# Nanobody replacements against a DUF2750 domain-containing protein

The target is a DUF2750 domain-containing protein from Alteromonadaceae.

Target sequence: MLDNDSIHTVTQMREKDAIWILKDDDGCVMLTTDEEDGVPVWSSQEQAVAWTSDDWSHCEPLSINVETWLKKWTVGLMQDQLVIMLNPSEFQEEGVVTSPEAFAEALTK

Starting nanobody, the first baseline, numbered sequentially along the chain: QVQLQESGGGSVQAGGSLRLSCVASGSISDIYAMDWYRQAPGKQRELVAGIIGGFLTIYGDFVKGRFTISRDNAKNTVYLQMDSLKPEDTAVYYCAAVKPLSLFDYSEYWGHGTQVTVSS

Predicted complex (target, then binder):
């Protein structure tokens, strides 16, 4: 279940019809925590670009529309047992961790 | 390979109902999404309804509660119950299935389509 700030972030993704990720030469950028691997996502290009400092400087932002996310990414993330990391920043390096299912449900609101 | 066969299309007057069926066969154990799309002449194909991962149903905005997607796993069949049909629902309705290969790569399978015609 998502908190109010996370619901706001997902609402922005719905309104813009865009979920931002980062991509490098090997594919989608993923983060590893002590507990799980996850895909960082942002509601704006600017926030995703802000993450591309230092070790991530060769990554590029990419937007995915909501329909494509629901139909293809949700299924793939579930199959690979990956989590979603909402809106990571220097102040919250892992963002808010949520499941692909909970993220998908929030996107359909 | 996945084969999809739609049935249940036809002609109906506005306000009527139709029930579409889509039977999947072949290599179906790893299908993660099954959907209904439609395409009217001169328009792009658009999502009508989908079942994702066995847990989430989604609908196109134009559905507005008039259509219901459901699944019978024992028969490998997905249904689209269409009620309160309008002339603008006239289209070829396609069943589609998605099998993920990797995070960025997918196999898509499509049925041949079934015509739905709604007359005023």
């Amino acid at each position: 279940m998502l908190d109010n700030d996370s619901i706001h972030t997902v609402t922005q993704m719905r309104e813009k019809d865009a979920i931002w990720i980062l991509k490098d030469d090997d594919g989608c950028v993923m983060l590893t925590t002590d507990e799980e691997d996850g895909v960082p996502v942002w509601s704006s290009q600017e926030q995703a670009v802000a993450w591309t400092s230092d070790d991530w400087s060769h990554c590029e932002p990419l937007s995915i529309n909501v329909e494509t996310w629901l139909k293809k990414w949700t299924v793939g993330l579930m199959q690979d047992q990956l989590v979603i990391m909402l809106n990571p920043s220097e102040f919250q390096e892992e963002g808010v961790v949520t499941s692909p299912e909970a993220f998908a449900e929030a996107l359909t609101k | 390979q996945v084969q999809l066969q739609e049935s249940g299309g036809g002609s109906v007057q506005a306000g009527g109902s139709l029930r579409l069926s889509c039977v999947a066969s072949g290599s179906i154990s790893d299908i993660y999404a099954m959907d209904w799309y439609r395409q009217a002449p001169g328009k792009q194909r658009e999502l009508v309804a989908g079942i994702i991962g066995g847990f989430l149903t989604i609908y196109g905005d134009f559905v507005k509660g008039r259509f219901t997607i459901s699944r019978d796993n024992a028969k490998n069949t997905v249904y689209l119950q269409m009620d309160s049909l309008k002339p603008e629902d006239t289209a070829v309705y396609y069943c589609a299935a998605v099998k993920p290969l990797s995070l960025f790569d997918y196999s898509e399978y499509w049925g041949h389509g079934t015509q739905v015609t709604v007359s005023s």

Every structure and every binding outcome below is computed from modeled complexes of target and binder; none is measured.

## Val98 to Leu

Q: Val98 lies in CDR3 of the binder. What happens when this candidate gives it a slightly larger hydrophobic side chain, Leu?

A: Predicted affinity hardly moves, and the baseline stays as it is. Val98 only brushes target Lys71 and Lys72, whereas Leu98 makes fuller contact with Lys71. Elsewhere, binder Asp35 loses its packing against Lys71, and binder Phe104 loses its contact with target Cys28. Gains and losses may roughly cancel.

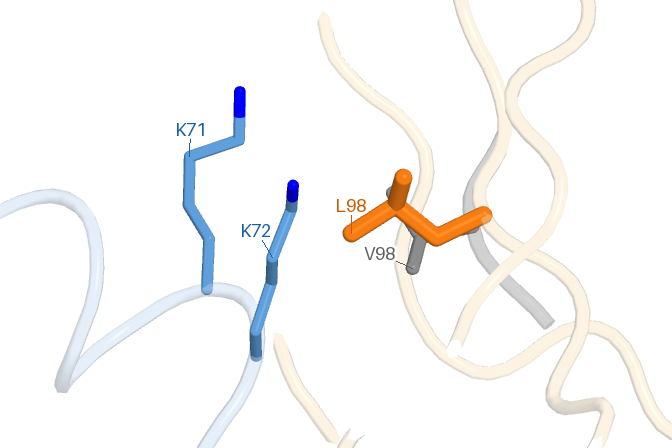
Val98 to Leu beside target Lys71 and Lys72, with the old side chain in gray, the new one in orange and the target's residues in blue. Each close-up shows one of several predicted models, with close polar atoms joined by dashes; a bond that most other predictions lack is treated as absent in the text.

## Asp35 to Asn and Phe104 to Ser

Q: This candidate removes a charge in CDR1 (Asp35 to Asn) and an aromatic ring in CDR3 (Phe104 to Ser). How does the pair fare?

A: The pair is predicted to weaken binding, so the baseline is kept. In it, Asp35 forms a salt bridge with target Lys71, and Phe104 packs against target Cys28 and Trp73. Neither new side chain is placed reliably by the model. Asn carries no charge to pair with Lys71, which probably contributes, but the two replacements cannot be separated here.

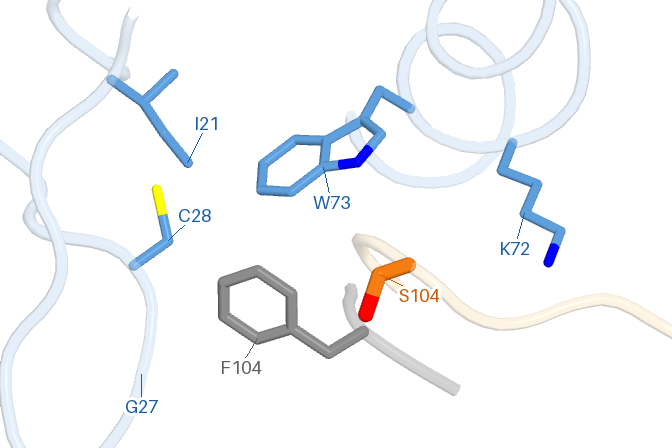
Phe104 to Ser, with target Ile21, Gly27, Cys28, Lys72 and Trp73.

## Phe55 to Leu, Leu103 to Pro and Phe104 to Ala

Q: One CDR2 residue and two CDR3 neighbors change together. Does the predicted interface hold?

A: Predicted affinity decreases, and nothing is carried forward. Phe55 packs on target Met78 and Glu101, Leu103 on target Met30, and Phe104 on target Cys28 and Trp73. The model settles on no dependable position for any of the three new side chains. Less hydrophobic surface, with two aromatic rings gone, is a plausible reason, though the blame cannot be divided.

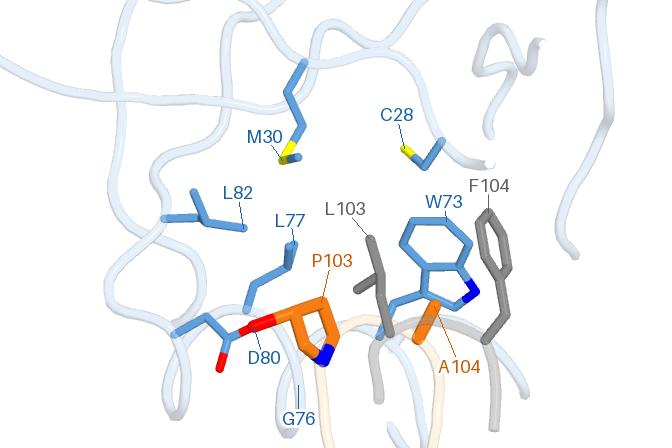
Leu103 to Pro and Phe104 to Ala, with target Cys28, Met30, Trp73, Gly76, Leu77, Asp80 and Leu82.

## Phe104 to Val

Q: Now Phe104 in CDR3 changes alone, to the smaller, non-aromatic Val. How much does the ring matter by itself?

A: Very little, by this prediction: the candidate comes out about level with the baseline, which stays. Phe104 contacts target Cys28 and Trp73, while the position of Val104 is uncertain. Perhaps a hydrophobic side chain is enough here, but the contacts cannot confirm it.

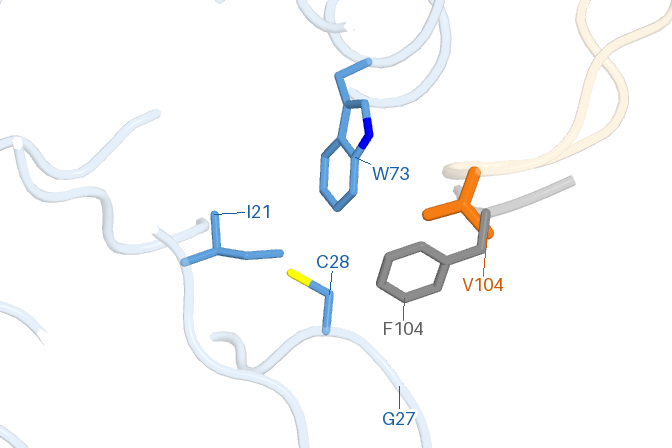
Phe104 to Val, with target Ile21, Gly27, Cys28 and Trp73.

## Phe55 to Ile

Q: Phe55 in CDR2 is replaced alone, by Ile, which is hydrophobic but has no ring. Is that a fair exchange?

A: This single replacement is predicted to weaken binding, and Phe55 remains in the baseline. Phe55 lies against target Met78 and Glu101; the model gives Ile55 no trustworthy placement. Since Ile is also hydrophobic, the likely loss is the size and flat shape of the aromatic ring.

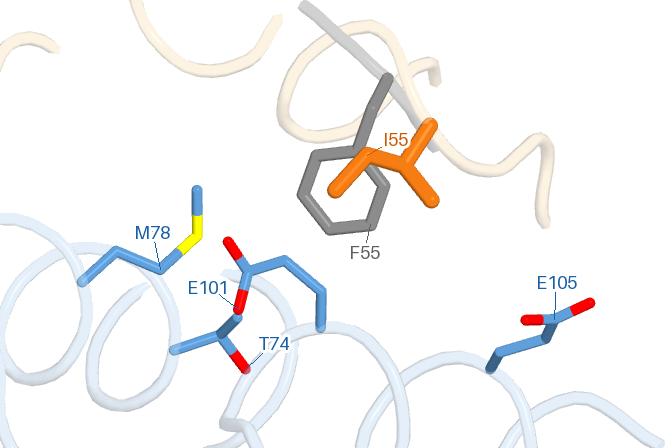
Phe55 to Ile, with target Thr74, Met78, Glu101 and Glu105.

## Phe55 to His, Leu103 to Tyr and Phe104 to Ile

Q: Here CDR2 receives a smaller, more polar ring at position 55, while CDR3 gains a ring at 103 and loses one at 104. Where does the balance fall?

A: Predicted affinity goes down, leaving the baseline unchanged. The contacts at stake are those of Phe55 with target Met78 and Glu101, Leu103 with target Met30, and Phe104 with target Cys28 and Trp73. All three new side chains are modeled without confidence. His is more polar than Phe and may suit Met78 less well, but the result belongs to the trio.

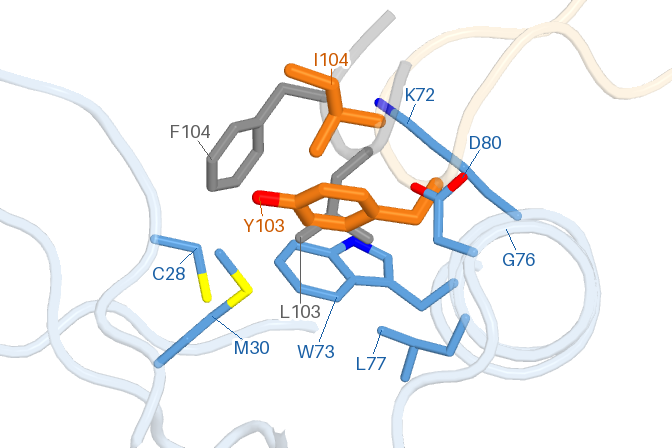
Leu103 to Tyr and Phe104 to Ile, with target Cys28, Met30, Lys72, Trp73, Gly76, Leu77 and Asp80.

## Asp35 to Glu and Phe55 to His

Q: In CDR1, Asp35 becomes Glu, which keeps the negative charge on a longer side chain. In CDR2, Phe55 becomes His. What does the pair do?

A: It is predicted to weaken binding, and the baseline stands. Asp35 pairs with target Lys71, and Phe55 packs on target Met78 and Glu101; neither replacement has a reliably modeled position. Keeping the charge at 35 does not rescue the candidate, possibly because the hydrophobic ring at 55 is gone. The extra length of Glu could also matter.

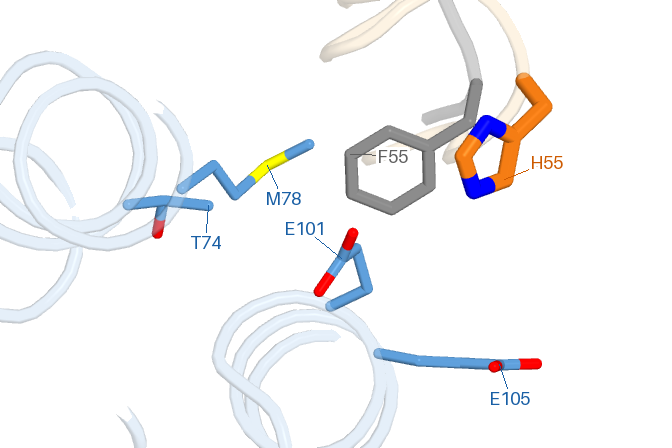
Phe55 to His, with target Thr74, Met78, Glu101 and Glu105.

## Gly54 to Asp

Q: Gly54 sits in CDR2 next to Phe55 and has no lasting contact with the target. Can an Asp here make a difference?

A: Predicted affinity increases, and Asp54 joins the baseline. Asp54 itself still makes no steady contact. Its neighbors do the touching: binder Phe55 and Leu56 now both reach target Glu105, and binder Val98 packs on target Lys72. The benefit therefore looks indirect, perhaps because Gly is unusually flexible and replacing it steadies the loop.

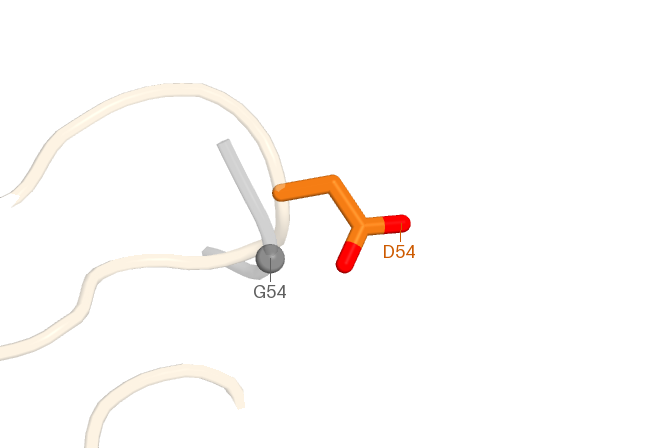
Gly54 to Asp, with no target residue close enough to be drawn.

## Ala33 to Val, Pro100 to Tyr and Leu103 to Asp

Q: CDR1 gains a little hydrophobic bulk at 33, while CDR3 gains an aromatic hydroxyl at 100 and swaps a hydrophobic residue for a charged one at 103. What is the joint outcome?

A: The trio is predicted to strengthen binding, and all three replacements enter the baseline. Val33 packs on target Lys71, which Ala33 only grazes. Tyr100 keeps contact with target Gly76 and Gln79 and adds a hydrogen bond to target Asp80, a likely asset. Leu103 gives up contacts with target Cys28, Trp73 and Leu77, and Asp103 makes no steady ones. Binder Tyr32 also gains a hydrogen bond to target Gln79. No single replacement can claim the gain.

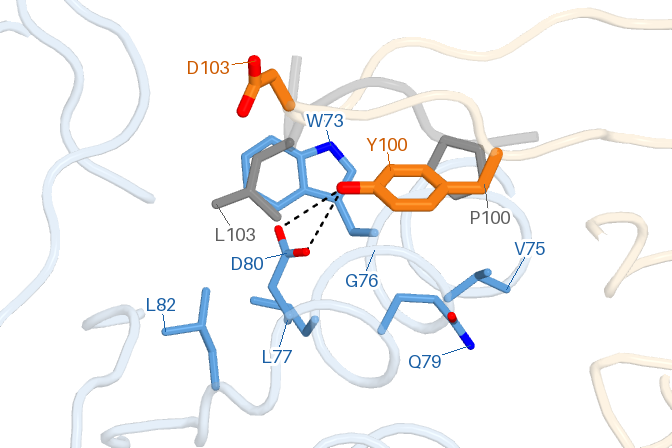
Pro100 to Tyr and Leu103 to Asp, with target Trp73, Val75, Gly76, Leu77, Gln79, Asp80 and Leu82.

## Ser102 to Gly and Tyr106 to Phe

Q: Both positions are in CDR3. One loses its small polar side chain, the other only a hydroxyl. Does either polar group matter?

A: Predicted affinity increases without them, and both replacements are carried forward. Residue 102 has no steady target contact before or after. Tyr106 packs on target Lys72 and hydrogen-bonds to its backbone; Phe106 keeps the packing but cannot make that bond. The listed contacts do not explain the improvement, and the two replacements are not tested apart.

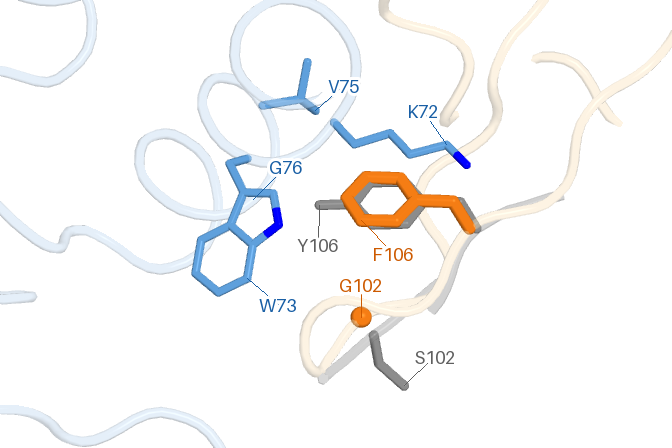
Tyr106 to Phe and Ser102 to Gly, with target Lys72, Trp73, Val75 and Gly76.

## Val98 to Leu, on the current baseline

Q: The first replacement returns, now surrounded by a changed CDR3. Is the answer the same?

A: No: this time it is predicted to strengthen binding, and Leu98 joins the baseline. Leu98 packs on target Lys72, which Val98 touches only lightly, and binder Phe106 gains contact with target Val75. There are costs: binder Glu108 loses its salt bridge with Lys72, and binder Asp103 now lies near target Asp80, a like charge. The added hydrophobic contact may outweigh them, and the surroundings evidently matter.

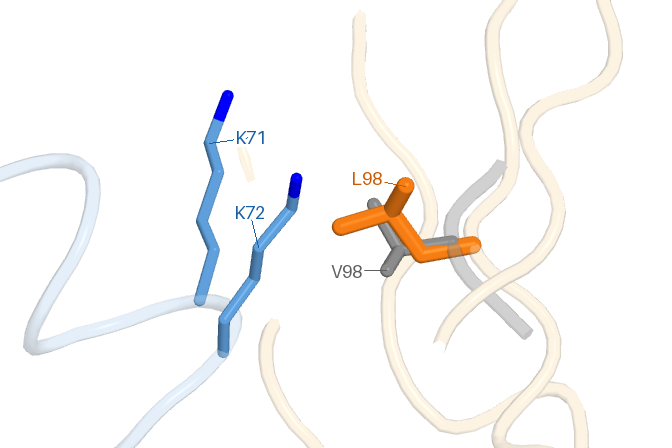
Val98 to Leu on the current baseline, with target Lys71 and Lys72.

## Ser107 to Asp

Q: Ser107, in CDR3, has no steady contact with the target. What does a negative charge add there?

A: Essentially nothing in the prediction, so Ser107 remains in the baseline. Asp107 makes no lasting contact either, which fits a position that has little direct role.

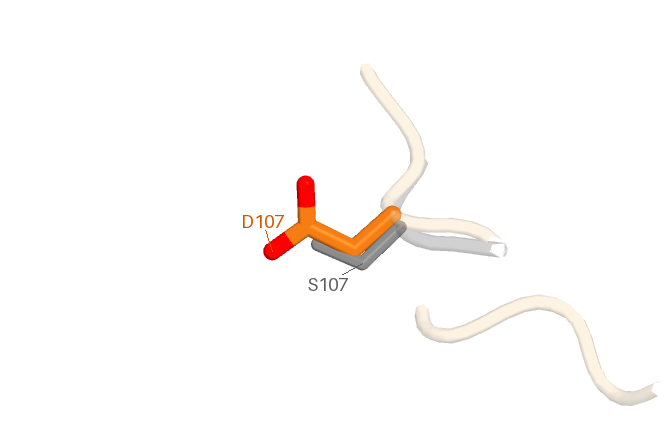
Ser107 to Asp, with no target residue close enough to be drawn.

## Asp30 to Asn

Q: Asp30 in CDR1 loses its charge but keeps nearly the same shape. Does the target notice?

A: Predicted affinity stays about level, and the baseline keeps Asp30. Neither side chain has a steady target contact, so the charge is probably too remote to matter much.

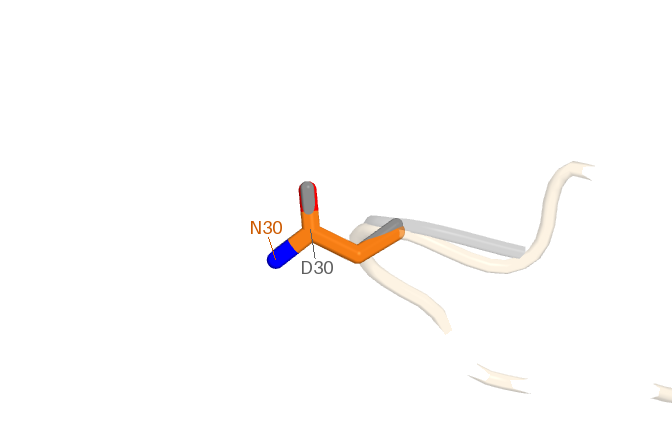
Asp30 to Asn, with no target residue close enough to be drawn.

## Phe55 to Met and Phe106 to Glu

Q: Met in CDR2 is flexible and hydrophobic; Glu in CDR3 could pair with a lysine. Can they stand in for two Phe residues?

A: Predicted affinity decreases sharply, and the baseline is retained. Phe55 now packs on target Thr74, Met78, Glu101, Ala104 and Glu105; Met55 holds none of these steadily. Glu106 does form a salt bridge with target Lys72, but contact with target Val75 is lost, as is binder Tyr100's hydrogen bond to target Asp80. One new charge pair probably cannot repay so much lost packing, though the two effects remain entangled.

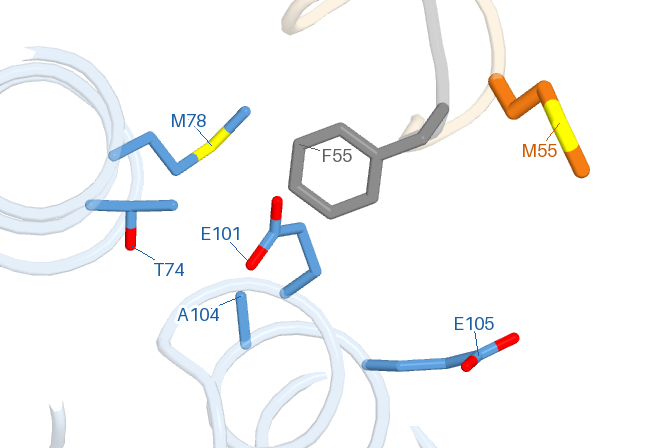
Phe55 to Met, with target Thr74, Met78, Glu101, Ala104 and Glu105.

## Asp103 to Asn

Q: Asp103 in CDR3 lies near target Asp80. Does removing its charge bring relief?

A: The prediction barely shifts, and Asp103 stays in the baseline. Asn103 ends the clash of like charges but only skims Asp80. The repulsion was perhaps weak to begin with.

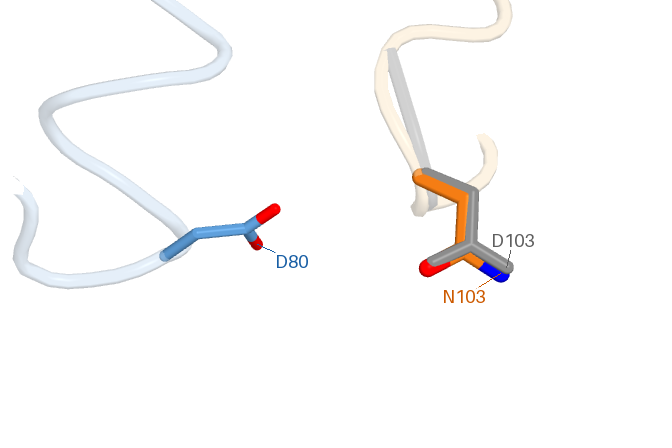
Asp103 to Asn, with target Asp80.

## Asp35 to Arg, Phe55 to Trp and Leu56 to Pro

Q: CDR1 has its charge reversed at 35, while CDR2 takes a larger ring at 55 and a rigid Pro at 56. What is the combined effect?

A: The trio is predicted to weaken binding severely, and none of it is kept. Trp55 retains all of Phe55's contacts and adds a hydrogen bond to target Glu105. Arg35, however, replaces the salt bridge to target Lys71 with a hydrogen bond to that residue's backbone, and Pro56 loses Leu56's packing on target Ala104, Glu105 and Thr108. Binder Tyr37 also loses hydrogen bonds to target Glu67 and Lys71. Placing like charges together at Lys71 is a probable factor, but not an isolated one.

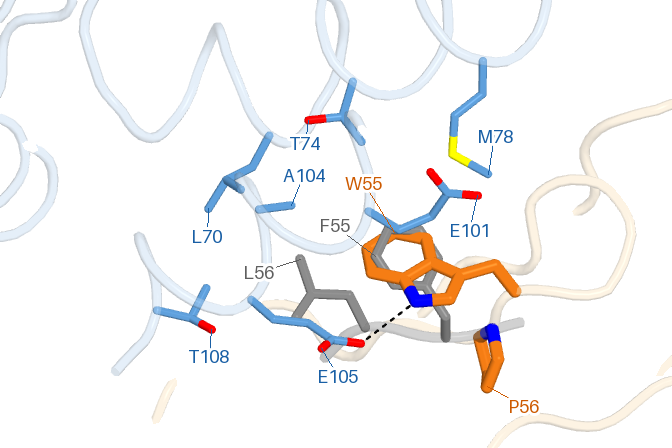
Phe55 to Trp and Leu56 to Pro, with target Leu70, Thr74, Met78, Glu101, Ala104, Glu105 and Thr108.

## The final design

The last baseline is the overall best, with predicted affinity far above the starting design's. It carries Val33, Asp54, Leu98, Tyr100, Gly102, Asp103 and Phe106. Confidence in its modeled interface is moderate.

Final design: QVQLQESGGGSVQAGGSLRLSCVASGSISDIYVMDWYRQAPGKQRELVAGIIGDFLTIYGDFVKGRFTISRDNAKNTVYLQMDSLKPEDTAVYYCAALKYLGDFDFSEYWGHGTQVTVSS

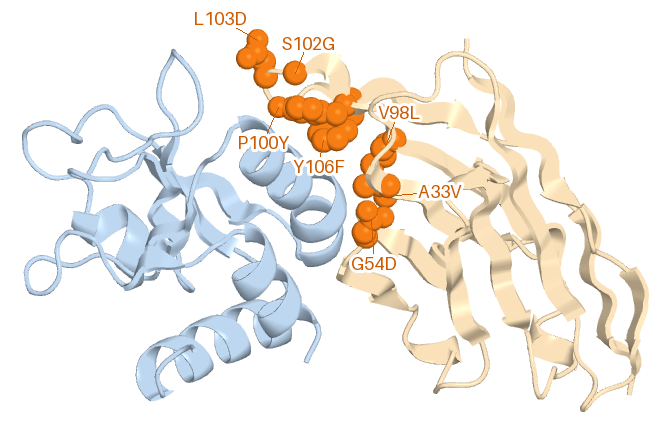
The whole final complex, with the target in pale blue, the binder in pale orange and the side chains that differ from the start as orange spheres.

## What this target wants from a binder

The predictions favor a large aromatic ring at binder position 55, set among target Thr74, Met78, Glu101, Ala104 and Glu105. Ile alone costs affinity there, and Leu, His and Met appear only in candidates that decline. Trp keeps the contacts, but its own effect is hidden by its companions. Beside it, Leu56 adds hydrophobic packing, and Asp54 helps without touching the target.

Target Lys71 and Lys72 favor a mix of charge and hydrophobic cover. Asp35 pairs with Lys71; Asn, Glu and Arg there all occur in weakened candidates, though never alone. Leu98 and Phe106 pack on Lys72, and Leu98 pays off only in the later background. Tyr100 offers a hydrogen bond to target Asp80, but its gain is shared with Val33 and Asp103.

Position 104 is more forgiving: Phe packs on target Trp73, yet Val alone does about as well on the starting design. Positions 30 and 107 make little difference in the changes tried.

What the predictions advise against is shrinking the ring at 55. More tentatively, they also disfavor losing or reversing the charge at 35, putting Pro at 56, or trading the ring at 106 for a charge.